Interviewer: The target is a filamentous hemagglutinin family N-terminal domain-containing protein from Actinomycetes.

Target sequence: MFAPVDSAFAKIDAATIEKLKTDDALLTKILTYHVVPGQISPDKIAGDQKSVQTGTVKVTGSGNVIKVNDANVICGGVKTANATVYLIDSVLMPA

Starting nanobody, numbered sequentially along the chain: DVQLVESGGGSVQAGGSLRLSCAASGKTFSSYIMGWFRQAPGKEREGVAAGNTYLDLLYYADSVKGRFTVSLDNAENTVYLQMNSLKPEDTALYYCAAVAYLAKNYLNPEEYNYWGQGTQVTVSS

The predicted pose of the binder on its target:
Amino acid sequence: MFAPVDSAFAKIDAATIEKLKTDDALLTKILTYHVVPGQISPDKIAGDQKSVQTGTVKVTGSGNVIKVNDANVICGGVKTANATVYLIDSVLMPA
Amino acid sequence: DVQLVESGGGSVQAGGSLRLSCAASGKTFSSYIMGWFRQAPGKEREGVAAGNTYLDLLYYADSVKGRFTVSLDNAENTVYLQMNSLKPEDTALYYCAAVAYLAKNYLNPEEYNYWGQGTQVTVSS
């Protein structure tokens, strides 16, 4: 799962925010694009990953420099009961 | 990665019209927010118009509102800029740009990751 941090949400323009507040289908597509099925460890996350939204998310780099599409991973591989979470600095556009 | 190629530039008299095209290749076109930018000699690159069919939102600089129209054709992977009522001050090198994440200001060139080579528009008085 790729989770945008608070500063990533602050980078969204006002018109888009208002549209997301009123368009549940669009919001759902954006949110589910951030979800990849399974718990994928940092050593296996690189490559093309298929999101729950069905679009492909491209993970590049390794170690301390990982990108998801063009967004930077700030903190990766945080395990929870249901997900491995990768913190990102931008909200991704669905493919 | 996406590659962007602008076309449709040229010379026109004031009051005329031109239609710029930006063909995108590579990744899925619909995942990008597309922007048009321009740079006149001795000036900074400035945002002109932007849009994305996924968001169904369009953005225009105040200086071009009512004269320029951005449109997108997902089937052709192309974004267009229809420029009407052209003025000499519209003379510039026009660039197409793309970004694959949500941004604060789509008329800010710093938000964009991919750039075309530009197409020249010259408006004579």

Designer: All structures and binding outcomes here are computed, not measured.

Interviewer: What does L102W do in the binder's CDR3 loop?

Designer: L102 rests against the target's I12, T16, V91 and M93, and its backbone hydrogen-bonds to that of V91. With tryptophan, computed binding goes down, and no reliable pose emerges. This largely hydrophobic site probably fits leucine too closely to admit a double ring.

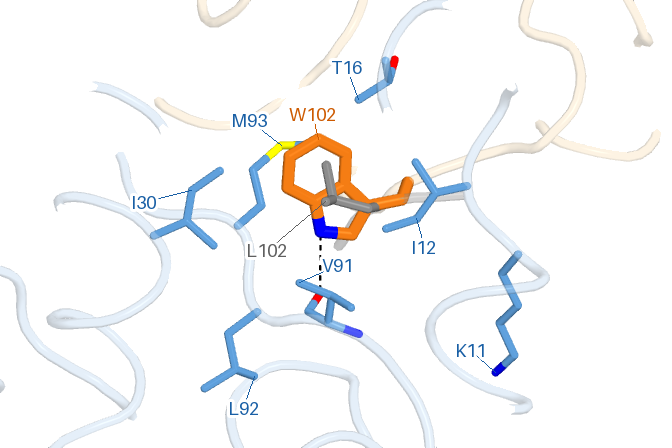
L102W near target residues I12, T16, V91 and M93, with the old side chain gray, the new one orange and the target's residues blue. Dashes in these pictures mark polar contacts in a single prediction; some don't hold up in repeat predictions, and the text doesn't count them.

Interviewer: And next door, A103Y?

Designer: A103 makes a backbone-to-backbone hydrogen bond with the target's D13. The swap is disfavored by the calculation, and the binder's placement becomes uncertain. With the two backbones so close, there may be little room for a ring.

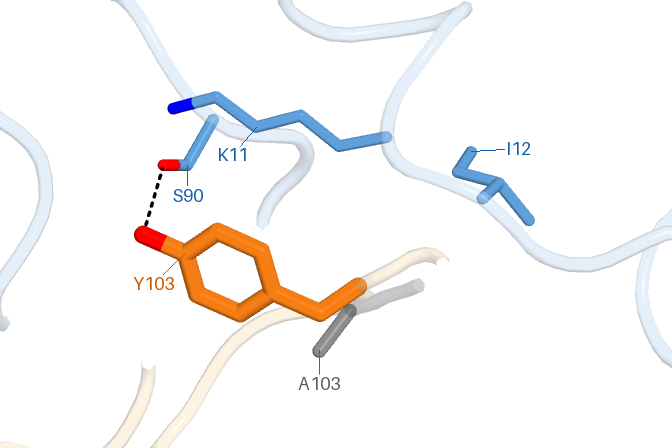
A103Y beside target residues K11, I12 and S90.

Interviewer: What about L57E, in CDR2?

Designer: L57 lies against A15, T16 and K19 on a target helix. Predicted affinity falls, with no dependable pose. Glutamate could in principle pair with K19, but leucine's nonpolar contact with the helix seems to matter more.

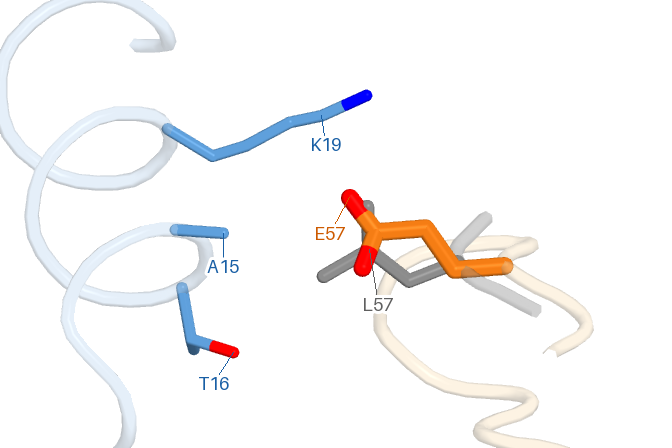
L57E with target residues A15, T16 and K19.

Interviewer: How does S30V fare in CDR1?

Designer: S30 has no consistent contact with the target. With valine, computed binding goes up sharply, and this variant becomes the template. V30 sits against the target's N69, and other contacts shift. The binder's D1 gains a salt bridge to K58, its F29 meets T56, and its L55 meets T16. Its Y54 leaves K29, while Y59 and A100 lose hydrogen bonds to T16 and M93, respectively. Valine's branched, nonpolar side chain may anchor CDR1 and help reseat the binder.

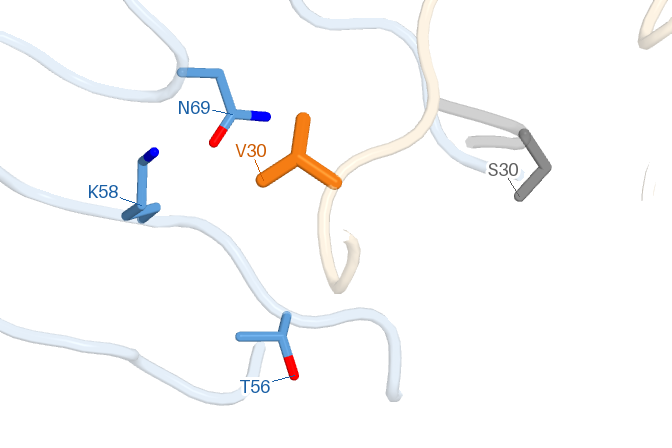
S30V near target residues T56, K58 and N69, with the old binder overlaid on the new pose.

Interviewer: With V30 in place, what happens with F29L?

Designer: The binder's F29 touches the target's D48 and T56. Leucine is predicted to diminish binding greatly, and the pose is unresolved. The flat ring may cover these strand residues, or support CDR1's shape, in a way leucine cannot.

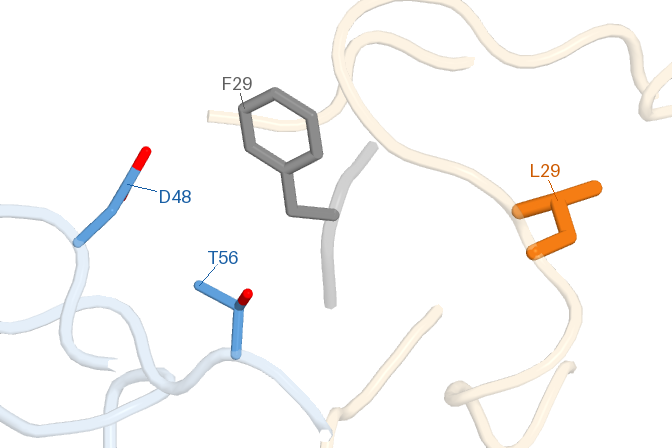
F29L with target residues D48 and T56, the variant overlaid on the template's pose.

Interviewer: Back in CDR3, what about Y101G?

Designer: Y101 lies across the target's D70, A71 and S90. Predicted affinity falls steeply, leaving no trustworthy placement. Glycine removes the whole side chain and probably loosens the loop right beside the binder's L102.

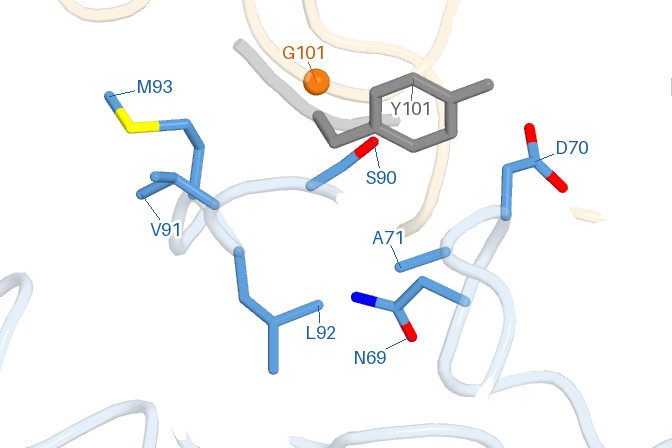
Y101G among target residues N69, D70, A71 and S90.

Interviewer: What does S31D do?

Designer: The binder's S31 touches A95, the last residue of the target sequence. The calculation strongly disfavors aspartate and settles on no clear pose. A larger, negatively charged group may be hard to accommodate against this mostly nonpolar tail.

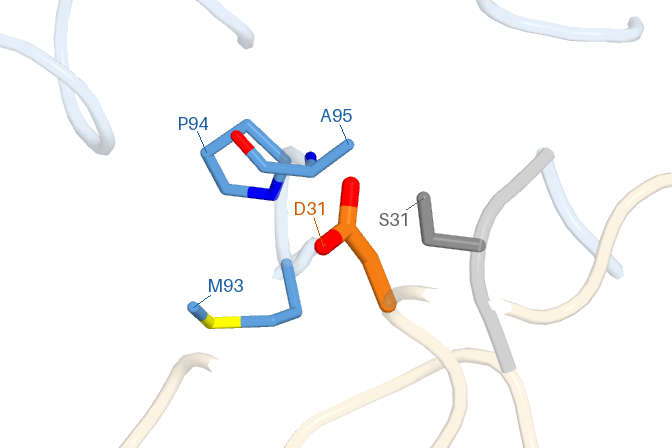
S31D near target residues M93, P94 and A95, the variant overlaid on the template's pose.

Interviewer: And Y114K, at the end of CDR3?

Designer: Y114 both leans on the target's D70 and hydrogen-bonds to it. Computed binding goes down. Lysine does form a salt bridge with D70, but the one between the binder's D1 and the target's K58 disappears. A flexible chain with a charge may be a poor trade for a ring's packing.

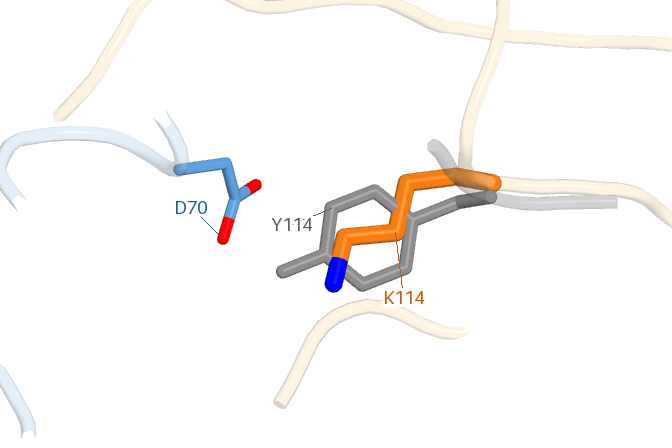
Y114K beside target residue D70.

Interviewer: How about Y101W?

Designer: The template still has tyrosine against the target's D70, A71 and S90. Tryptophan is predicted to diminish binding severely, without a credible pose. Taken with glycine, this suggests that the site needs filling, but by something with tyrosine's size or its hydroxyl.

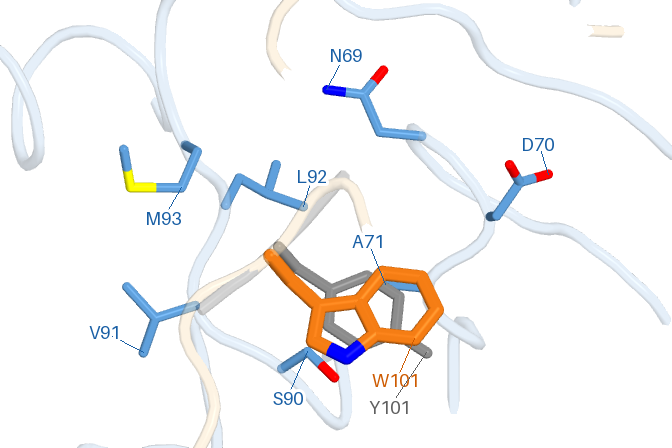
Y101W among target residues N69, D70, A71 and S90.

Interviewer: What does A103Y do now that the template carries V30?

Designer: A103 retains its backbone hydrogen bond to the target's D13. This time predicted affinity falls a long way, and the placement is again uncertain. The CDR1 swap apparently makes no extra room here.

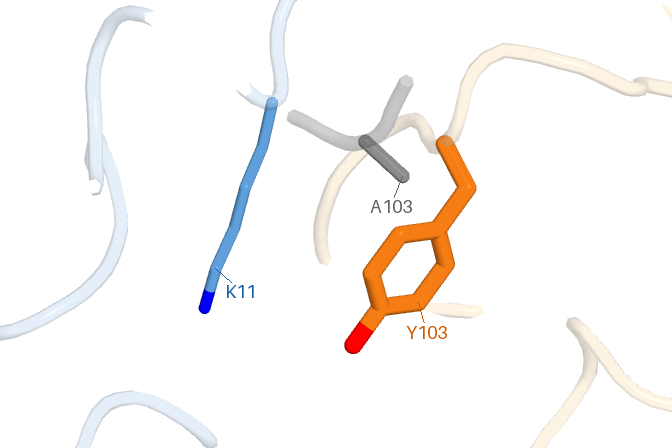
A103Y beside target residue K11.

Interviewer: And Y114H?

Designer: Y114 still supplies packing and a hydrogen bond at the target's D70. Histidine is favored by the calculation, so the template now carries S30V/Y114H. H114 keeps both interactions. The binder's S31 gains a hydrogen bond to M93's backbone, its A100 gains a backbone hydrogen bond to D70, and its L55 packs against K19. Meanwhile its F29 leaves T56 and its Y54 leaves M93. Unlike lysine, histidine preserves a ring, and its smaller size may let CDR3 settle closer.

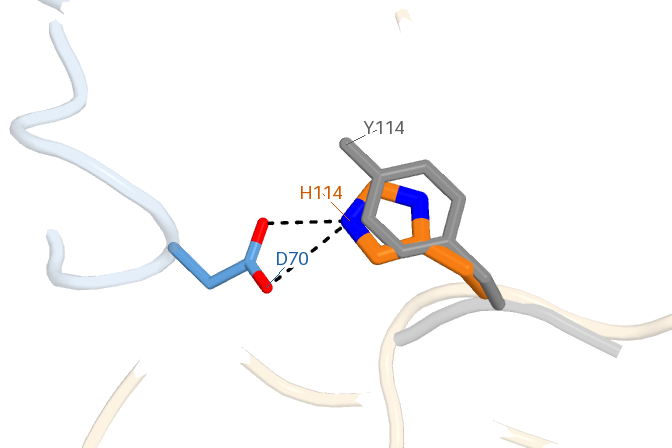
Y114H beside target residue D70.

Interviewer: What happens with Y54N, in CDR2?

Designer: In this template, Y54 rests on the target's A95. Computed binding goes down markedly. Asparagine touches M93 and hydrogen-bonds to P94's backbone, but the binder loses the S31 bond to M93, the L55 contact with K19 and the Y59 packing on D13. The new bond probably cannot make up for the missing ring and the disturbance nearby.

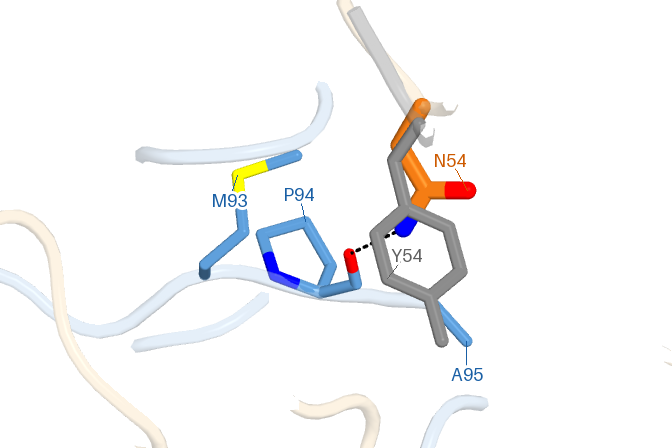
Y54N with target residues M93, P94 and A95.

Interviewer: How does L57R fare?

Designer: L57 still covers the target's A15, T16 and K19. Predicted affinity falls sharply, and no firm pose remains. Arginine could repel K19, but glutamate also fares poorly, so the shared problem is more likely the replacement of a nonpolar side chain with a charged one.

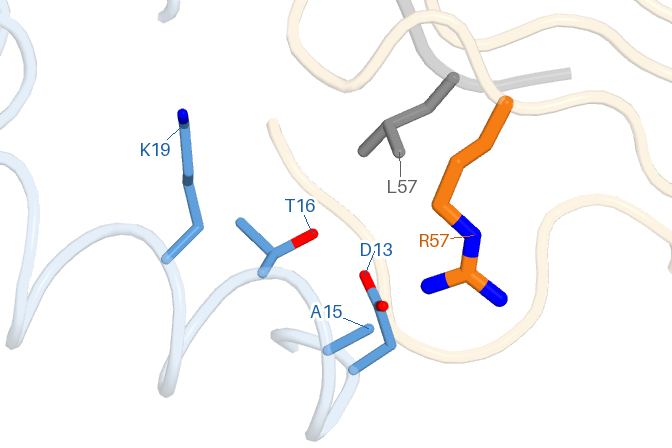
L57R with target residues D13, A15, T16 and K19.

Interviewer: What about S31N?

Designer: S31 now hydrogen-bonds to the backbone of the target's M93 as well as touching A95. Asparagine is strongly disfavored by the calculation, which cannot place the binder with confidence. Since it is neutral, charge alone is unlikely to explain the aspartate result. Both may simply be too big.

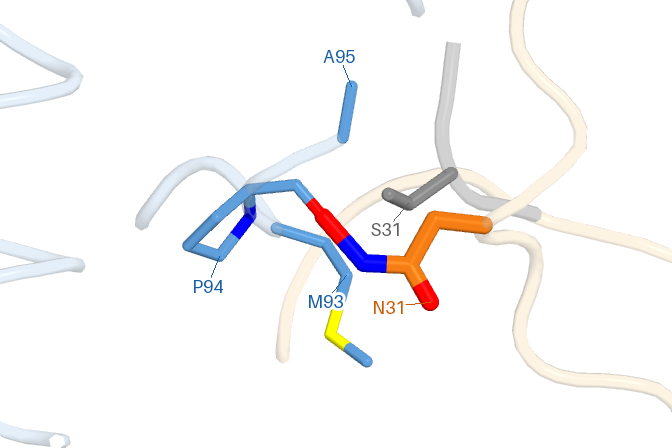
S31N near target residues M93, P94 and A95.

Interviewer: And V30S, with H114 present?

Designer: V30 sits against the target's N69. Restoring serine is predicted to diminish binding substantially. S30 only grazes M93, P94 and A95. The binder's I33 picks up M93, and its Y54 picks up K29 and M93, but S31 loses its bond to M93 and L55 loses its packing on K19 and L26. This supports the idea that valine helps position the wider interface.

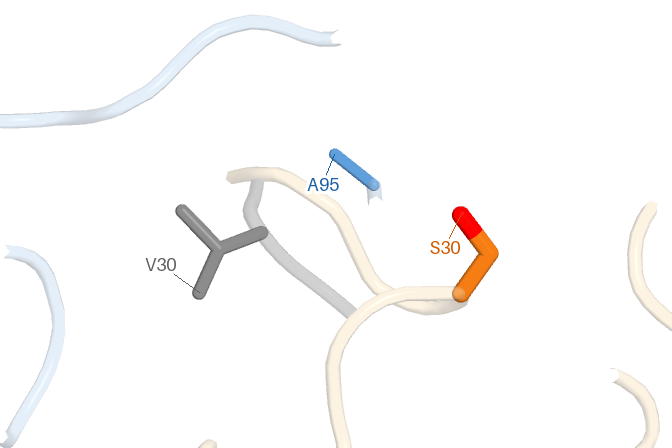
V30S near target residue A95, with the old binder overlaid on the new pose.

Interviewer: What does A103S do?

Designer: A103 holds the same backbone bond to the target's D13. Computed binding goes down steeply, with no reliable pose. Serine adds just one oxygen, so bulk is an incomplete explanation. This spot may dislike the hydroxyl that serine and tyrosine share, though the contacts do not settle it.

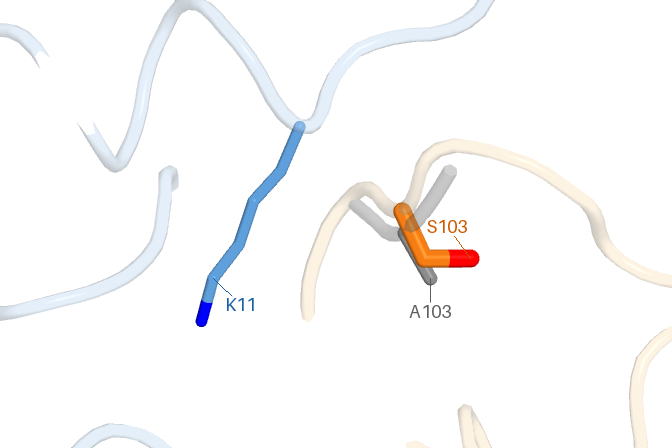
A103S beside target residue K11.

Interviewer: Which design comes out best overall?

Designer: The S30V/Y114H variant. Its predicted binding is far stronger than the starting nanobody's, and its modelled interface is moderately confident.

Final sequence: DVQLVESGGGSVQAGGSLRLSCAASGKTFVSYIMGWFRQAPGKEREGVAAGNTYLDLLYYADSVKGRFTVSLDNAENTVYLQMNSLKPEDTALYYCAAVAYLAKNYLNPEEYNHWGQGTQVTVSS

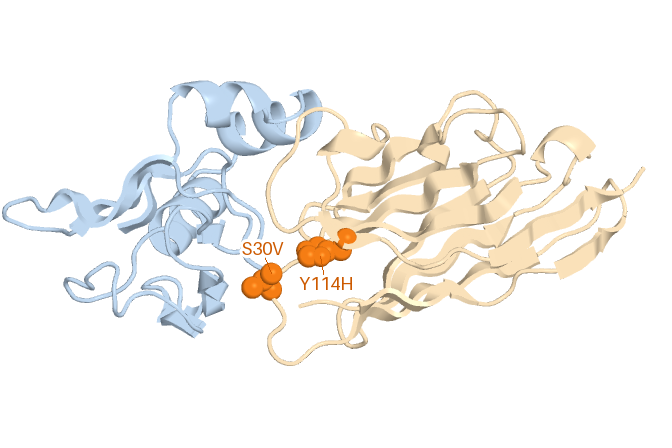
The final complex, with the target pale blue, the binder pale orange and the swapped side chains V30 and H114 as orange spheres.

Interviewer: What does this target want from a binder?

Designer: The predictions favor a CDR3 whose residues 102 to 104 pair their backbone with the target's V91, D13 and K11. They prefer leucine at binder position 102 for the hydrophobic site, alanine at 103, and tyrosine at 101 across D70, A71 and S90. At 114, histidine's compact, hydrogen-bonding ring suits the target's D70 best of those tried.

In CDR1, they favor valine at 30 against the target's N69, phenylalanine at 29, and a small serine at 31 by the target's tail. In CDR2, they favor tyrosine at 54 on A95 and leucine at 57 on the helix.

They argue against enlarging binder residues 31 and 101 to 103, giving up the rings at 29, 54, 101 or 114, and putting either charge at 57. A new salt bridge or hydrogen bond does not by itself raise predicted affinity when packing is lost.